# Fitting a minibinder to the strands and loops of NosD

How does a small protein satisfy the backbone hydrogen bonds of a target's strands while accommodating a mix of oily, polar and acidic side chains? That is the problem at this site on NosD, a nitrous oxide reductase family maturation protein from unclassified Candidatus Accumulibacter.

Target sequence: MPVAAIREPGLILRLRPPLLRPARALLVAALLAALLSPLHATRAAAVPPPLQTWVDLTPTSGTLGAPLGVYAGPVVISRPIAIDGRGQITVDGGGKGTVVTLRASGVTLRGLHLKHSGDSHDGIDSGLLIENGSHNMIENNVIDNVLFGITLQG

Starting binder, 87 residues: RYRLAIQVGPDGVAVFVYDLDDPASDLSPYAPGARMENVTLRESPDGRIIRVTLLAARPDRPRRRFEIVIRRDGDRLTLLDLRELPV

In silico complex, binder last:
Amino acid sequence: MPVAAIREPGLILRLRPPLLRPARALLVAALLAALLSPLHATRAAAVPPPLQTWVDLTPTSGTLGAPLGVYAGPVVISRPIAIDGRGQITVDGGGKGTVVTLRASGVTLRGLHLKHSGDSHDGIDSGLLIENGSHNMIENNVIDNVLFGITLQG
Amino acid sequence: RYRLAIQVGPDGVAVFVYDLDDPASDLSPYAPGARMENVTLRESPDGRIIRVTLLAARPDRPRRRFEIVIRRDGDRLTLLDLRELPV
Repeated sequence: MPVAAIREPGLILRLRPPLLRPARALLVAALLAALLSPLHATRAAAVPPPLQTWVDLTPTSGTLGAPLGVYAGPVVISRPIAIDGRGQITVDGGGKGTVVTLRASGVTLRGLHLKHSGDSHDGIDSGLLIENGSHNMIENNVIDNVLFGITLQG
Repeated sequence: RYRLAIQVGPDGVAVFVYDLDDPASDLSPYAPGARMENVTLRESPDGRIIRVTLLAARPDRPRRRFEIVIRRDGDRLTLLDLRELPV
């Protein structure tokens, strides 16, 4: 019988918020200092905003207008739209499932960084999945920290 | 139904074909893939030929360029060619 070797893939990219535990005697002073001194503020790890919100706002045949930066996946694109990240838009899957799924024809994905898929072999977790669409244009994307890079489904 | 998954592995690019209607056909890899750069996909005008090109990037190794050629016949995907190209 074949022995299945399961390795935990990749990098866990969870950013834990800093924990600040002021003494009770200092709690009142810490609150006032936090109002007056941003250098003492606890920096929480930002959860990236979902790219899906911008996708949903993009009309058919339109171009996505999201600012450059880091966004959370998963993303499902069900209409022909264009996304040009210019190498400066990142979609972070958060270690769960497929980062970007296309369920349309005529989609353009250019200049994106797709990262951090899940690691489910049964799910075929991928950076980019193209489902049952044709005439999609994929150009100059970077895919890393994923189980599979690009997956096509017929 | 088929899925064709492309992964950068230790020896270059690996292509896996899964029959989604036959769970016994699952021969998935057990290791995560490495970084892919310049990932580009083009289709022929009739949509029957899909060409994927990419640079396989691993730490401390030169980049290697690959082309994967796939035929689409309805919901069936067939690997036609996998070749390494000059960088």

All structures and binding effects here are computed, and none has been checked by experiment. Each mutant is made from, and compared with, the best design so far. Residues belong to the binder unless marked as the target's.

## The pairing strands and their surroundings

What does Q7R do in strand 1, where Gln7 lies against target Phe148 and hydrogen-bonds to the backbone of target Leu147?

It ranks about the same and is not kept. Arginine preserves both contacts in a shifted pose, suggesting that neither requires glutamine.

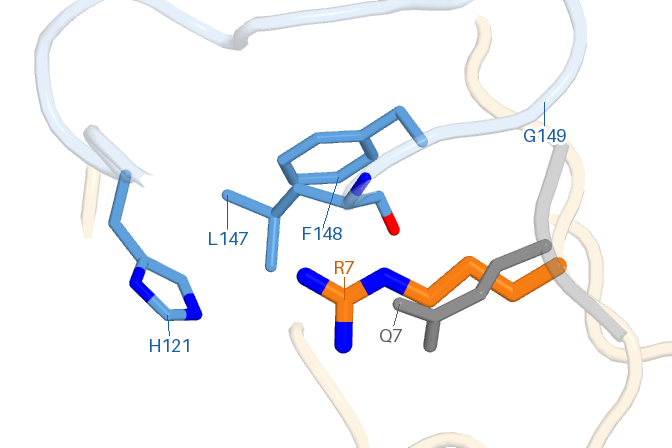
Q7R near target His121, Leu147, Phe148 and Gly149, with the old side chain gray, the new one orange and target residues blue. The close-ups each come from a single predicted structure, whose polar contacts are dashed; some don't hold up in repeat predictions, and the text doesn't count them.

How does M36V fare in strand 3, where Met36 touches target Gly149 and pairs backbones with target Ile143?

The mutant is predicted to bind far worse. The pairing survives, but the glycine contact disappears, probably because short, branched valine lacks methionine's reach.

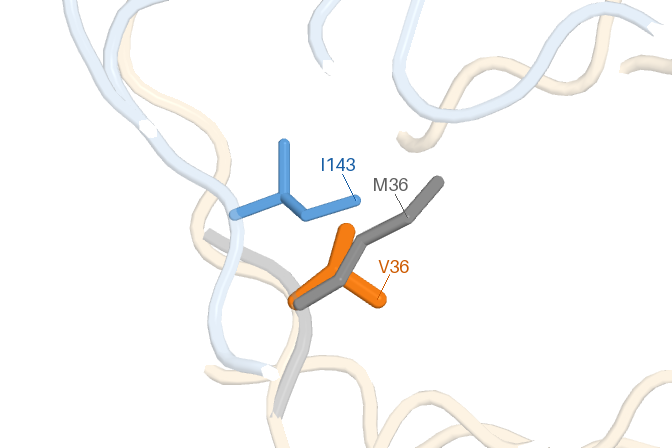
M36V beside target Ile143, with the old binder laid onto the new pose.

What about D22A in a loop and A56V in strand 5, where neither original residue consistently meets the target?

The pair is predicted to be harmless but is not adopted. The binder shifts, and both positions stay out of the interface.

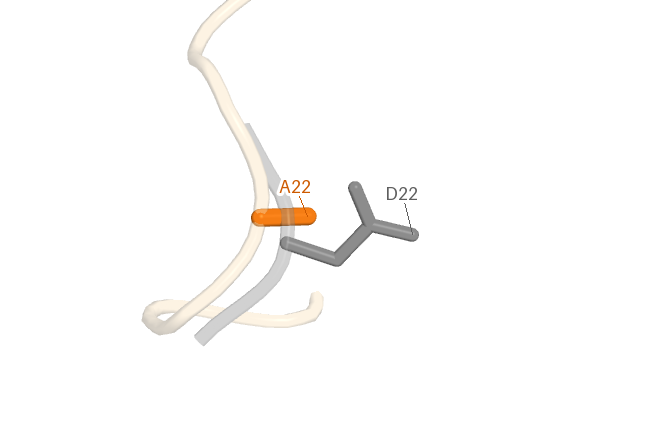
D22A, with no target residue close enough to draw.

What happens with Y18K and E43D? In strand 2, Tyr18 touches target Ile124 and Phe148; in strand 4, Glu43 meets target Ser134 and hydrogen-bonds to the backbone of target His135.

Together they are predicted to impair binding severely. The mutant cannot be placed reliably, so its contacts are unknown. Lost aromatic cover, a shorter acid, or both could be responsible.

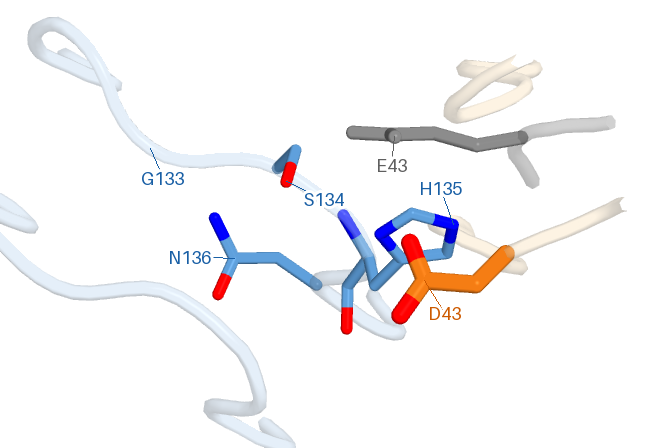
E43D laid onto the earlier pose, near target Gly133, Ser134, His135 and Asn136.

How does E37Q affect strand 3, where Glu37 only grazes target Asn141 and Val142?

Predicted binding is essentially unchanged, and Glu37 stays. Glutamine is just as peripheral, so the charge seems to matter little.

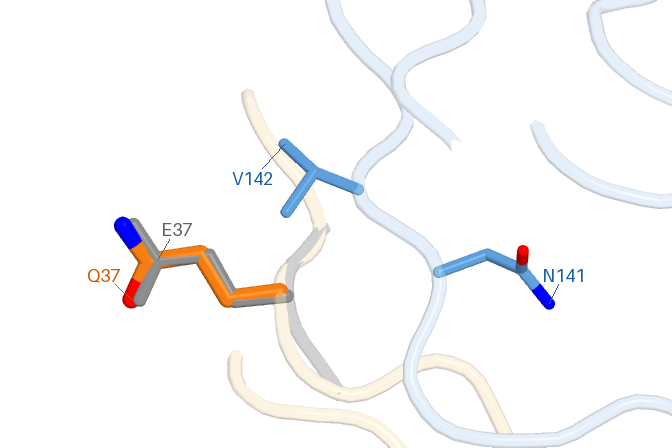
E37Q beside target Asn141 and Val142.

## Around target Phe148 and Ile150

What comes of A5L with L20I, when Ala5 in strand 1 touches target Phe148 and Thr151, and loop residue Leu20 meets target Gln153?

The mutant is predicted to bind better and becomes the best design so far. Both positions keep their partners, and Leu5 also reaches target Ile124. Met36 and Val39 gain target Ile150, although Arg3 loses a salt bridge to target Glu131. Broader hydrophobic cover may explain the gain, but neither change is tested alone.

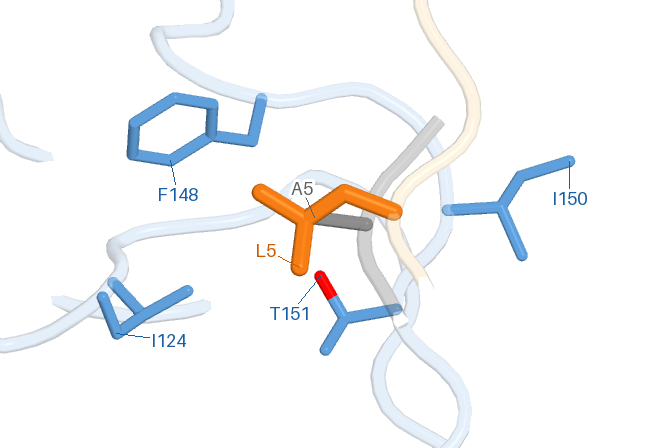
A5L among target Ile124, Phe148, Ile150 and Thr151.

What does V52W do in strand 5, where Val52 just brushes target Ile150?

It ranks far worse. The binder docks differently, with tryptophan against target Leu13, perhaps because the original arrangement has no room for so large a ring.

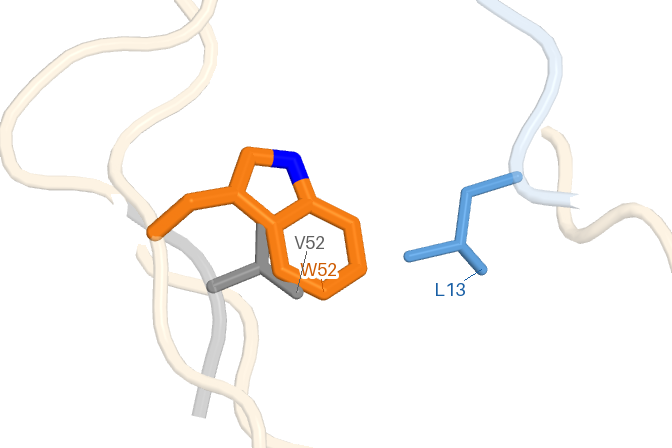
V52W beside target Leu13, with the old binder laid onto the new pose.

And L27I, at a loop leucine now resting against target Phe148?

This change is predicted to improve binding and is carried forward. Ile27 keeps that contact as the binder resettles. Pro29 now meets target Leu147, and Tyr30 hydrogen-bonds to the backbones of target Ile143 and Leu147, though Leu5 and Ile20 lose contacts. Branching nearer the backbone may seat the loop more favorably.

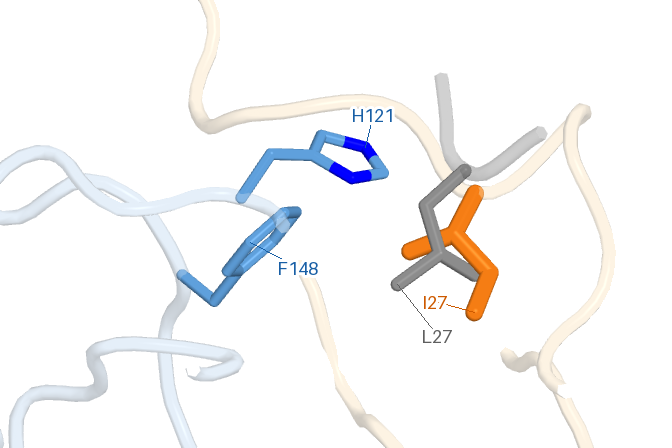
L27I near target His121 and Phe148, with the old binder laid onto the new pose.

## Across the binder's sheet

How does E43L fare, given that Glu43 touches target Ser134 and hydrogen-bonds to the backbone of target His135?

The mutant is a poorer predicted binder. Leucine still meets the serine, but its side chain cannot form the hydrogen bond, a likely cost beside this polar loop.

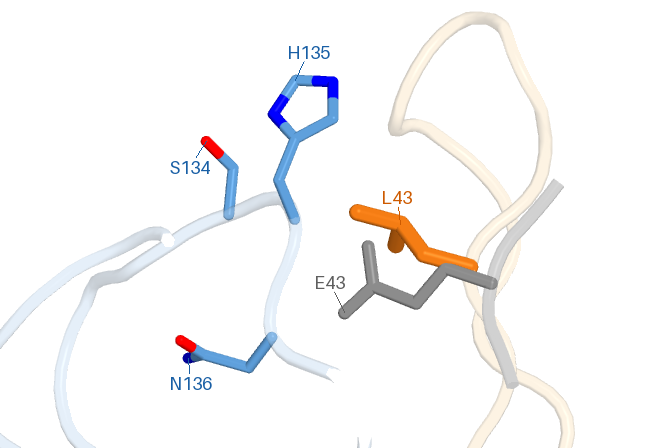
E43L beside target Ser134, His135 and Asn136.

What about V15I in strand 2 with F66R in strand 6? Val15 skims target Ala5, while Phe66 has no regular target partner.

They are predicted to be harmful. Neither new residue engages the target, yet the binder moves and Pro29 leaves target Leu147. The effect may be indirect, through the binder's fold.

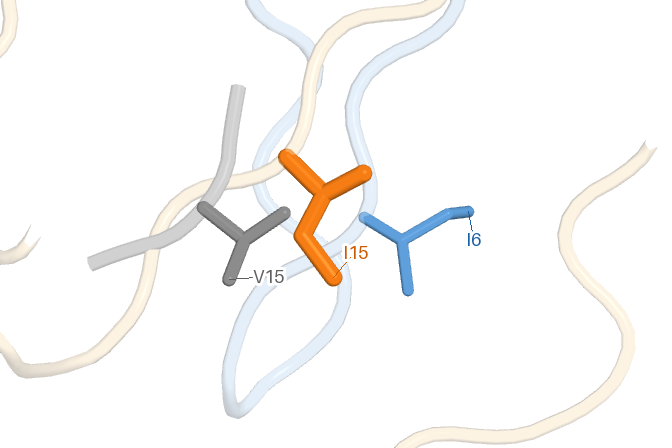
V15I near target Ile6.

What follows from Y2F and R76K, where Tyr2 in strand 1 pairs backbones with target Gly154 and Arg76 in strand 7 lies outside the interface?

The mutant ranks level and is set aside. Phe2 keeps the backbone bond, which needs no hydroxyl, and Lys76 remains uninvolved.

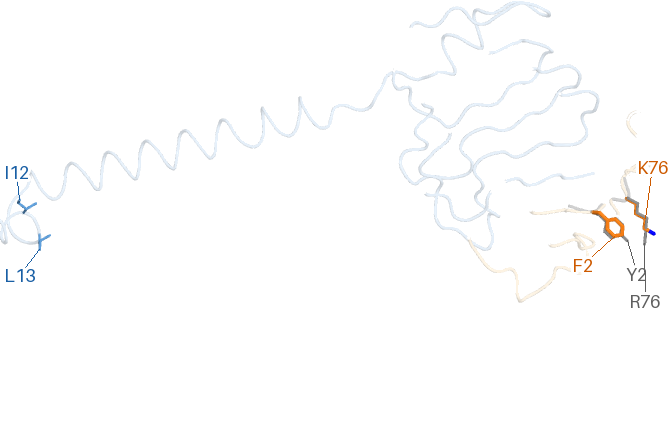
Y2F and R76K, with target Ile12 and Leu13.

How do L5D and V13A fare, with Leu5 against target Phe148 and Val13 in strand 2 making no lasting contact?

They are predicted to impair binding. Asp5 keeps the ring contact and adds hydrogen bonds to target Thr151 and the backbone of target Gly149, but Tyr2 and Gln7 each lose a bond. Stripping water from a charge here may cost more than the new bonds repay, though V13A could contribute.

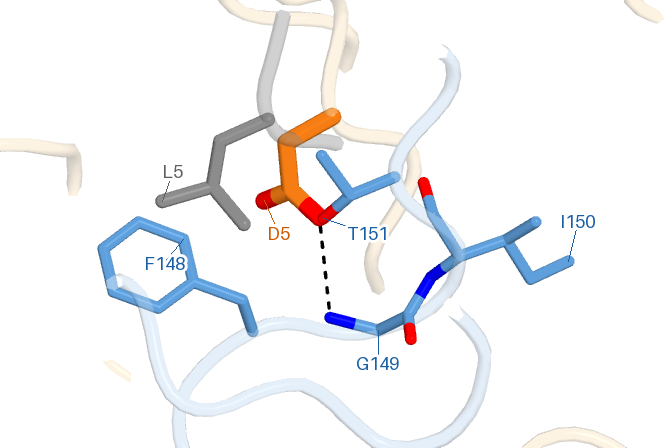
L5D beside target Phe148, Gly149, Ile150 and Thr151.

What do R35L and V52L do? Arg35 in strand 3 lies along target Val142 and forms a salt bridge with target Asp144, while Val52 grazes target Ile150.

The mutant is predicted to bind much worse. Leu52 meets the isoleucine more fully, but Leu35 touches the aspartate without balancing its charge. The lost bridge is a plausible cause, as is crowding at position 52.

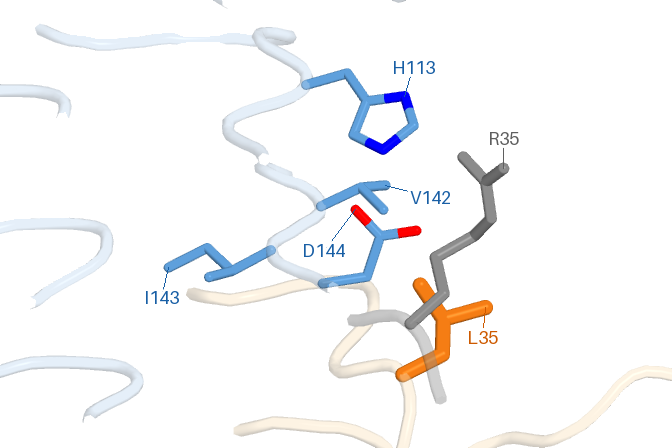
R35L near target His113, Val142, Ile143 and Asp144.

What about R76E and L79A, at strand 7 positions that have no consistent target contact?

They are predicted to be harmless and are not retained. Neither replacement engages the target, which may be why even a charge reversal is tolerated.

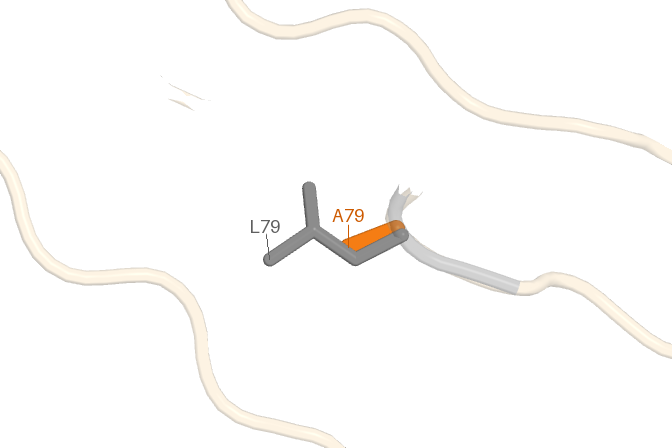
L79A, with the old binder laid onto the new pose and no target residue near enough to draw.

And F66L with L82E, in strands 6 and 7, likewise outside the interface?

This mutant ranks worse. Both positions remain uninvolved, while the binder shifts and Gln7 loses its bond to the backbone of target Gly149. The contacts offer no direct explanation.

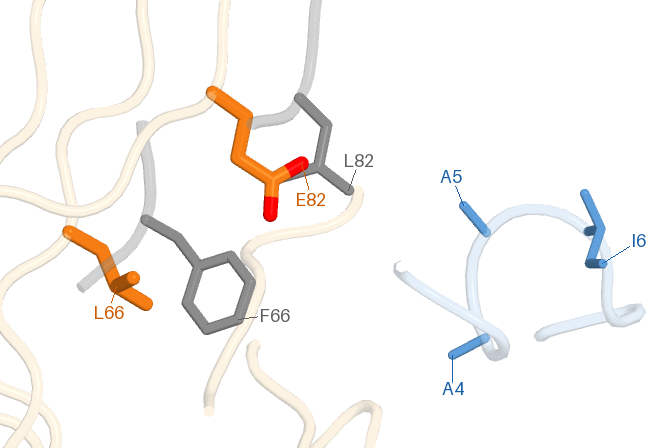
L82E and F66L, with target Ala4, Ala5 and Ile6.

What comes of A14R and R72Y, when Ala14 in strand 2 has no stable partner and Arg72 in strand 6 touches target Ser134?

The result is a far poorer predicted binder. Arg14 reaches target Phe148, Tyr72 only brushes target Leu152, and Pro45 loses its backbone bond to target His135. A loosened polar loop or crowding near the phenylalanine could be to blame.

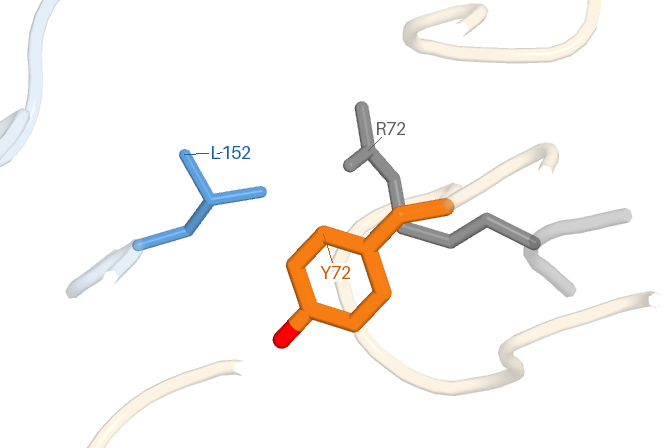
R72Y near target Leu152, with the old binder laid onto the new pose.

## Along target Val146 to Gly154

How do Q7V and Y30M fare? Gln7 touches target Phe148 and bonds to the backbones of target Leu147 and Gly149. Loop residue Tyr30 covers target Val146, Phe148 and Gly149 and bonds to the backbones of target Ile143 and Leu147.

The pair is predicted to be helpful, and both are kept. Val7 retains the phenylalanine contact, while Met30 keeps tyrosine's cover and extends it to target Leu147. Of those hydrogen bonds, only position 30's backbone pairing with that leucine remains. In the shifted pose, Leu5 regains target Ile124 and Thr151. Nonpolar fit may outweigh the lost bonds, though the credit cannot be divided.

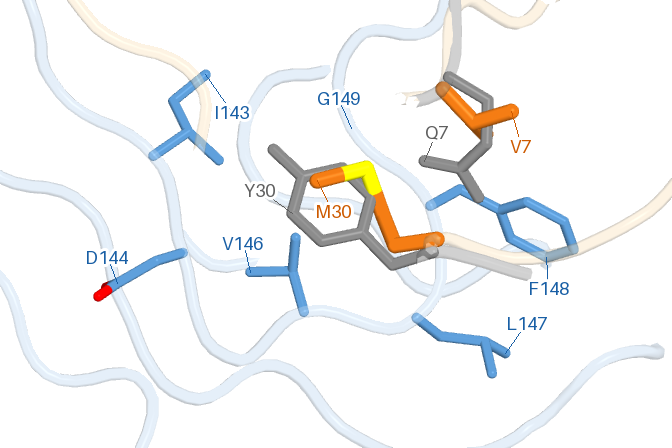
Y30M and Q7V near target Ile143, Asp144, Val146, Leu147, Phe148 and Gly149.

What does L4K do in strand 1, where Leu4 meets target Leu152 through both side chain and backbone?

It is predicted to impair binding greatly. Lys4 only skims target Leu152 and Gln153, and the backbone bonds at positions 2 and 4 vanish. A charge facing leucine probably pries this end of the strand away.

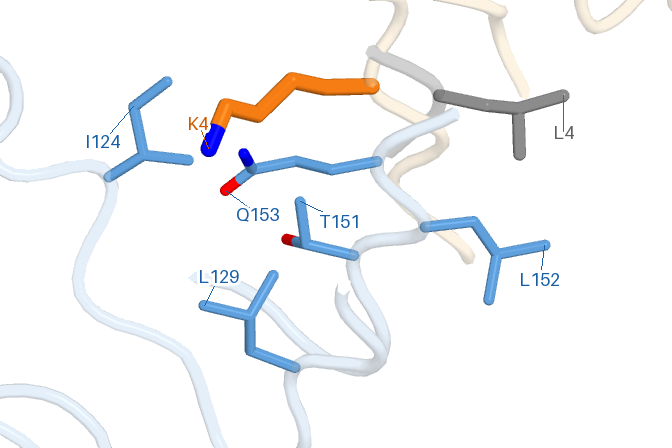
L4K near target Ile124, Leu129, Thr151, Leu152 and Gln153.

## The whole interface

The best design overall carries A5L, Q7V, L20I, L27I and Y30M. It ranks far better than the start and has a confidently modeled interface.

Final sequence: RYRLLIVVGPDGVAVFVYDIDDPASDISPMAPGARMENVTLRESPDGRIIRVTLLAARPDRPRRRFEIVIRRDGDRLTLLDLRELPV

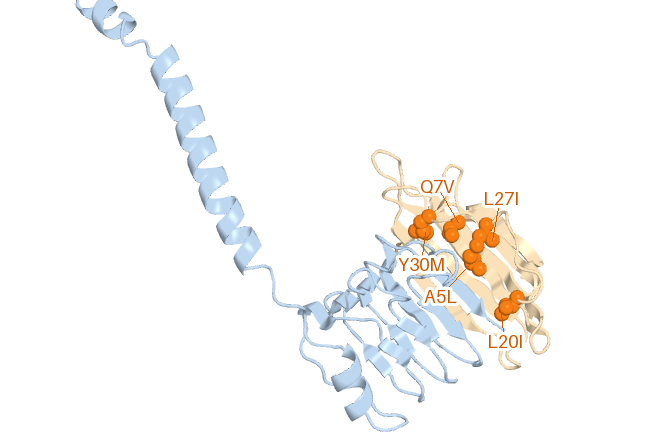
The final complex, with the target pale blue, the binder pale orange and the changed side chains as orange spheres.

What does this target want from a binder? The predictions favor backbone pairing along two stretches: binder positions 2, 4 and 6 against target Gly149 to Gly154, and positions 36, 38, 39 and 41 against target Ile138 to Ile143. They favor nonpolar side chains alongside, with Leu4 facing target Leu152, a long Met36 reaching target Gly149, and Leu5, Val7, Ile27 and Met30 around target Phe148. Polar partners are preferred elsewhere: Arg35 for target Asp144, and Glu43 and Arg72 for the loop around target Ser134. Several of these preferences rest on paired changes, and the salt bridge from Arg42 to target Glu139 is never probed.

The predictions argue against lysine at position 4, valine at 36, leucine at 43 and tryptophan at 52 and, less certainly, against charge at 5 or 18. Phe66 also seems best left alone, since both mutants that replace it rank worse even though it lies outside the interface.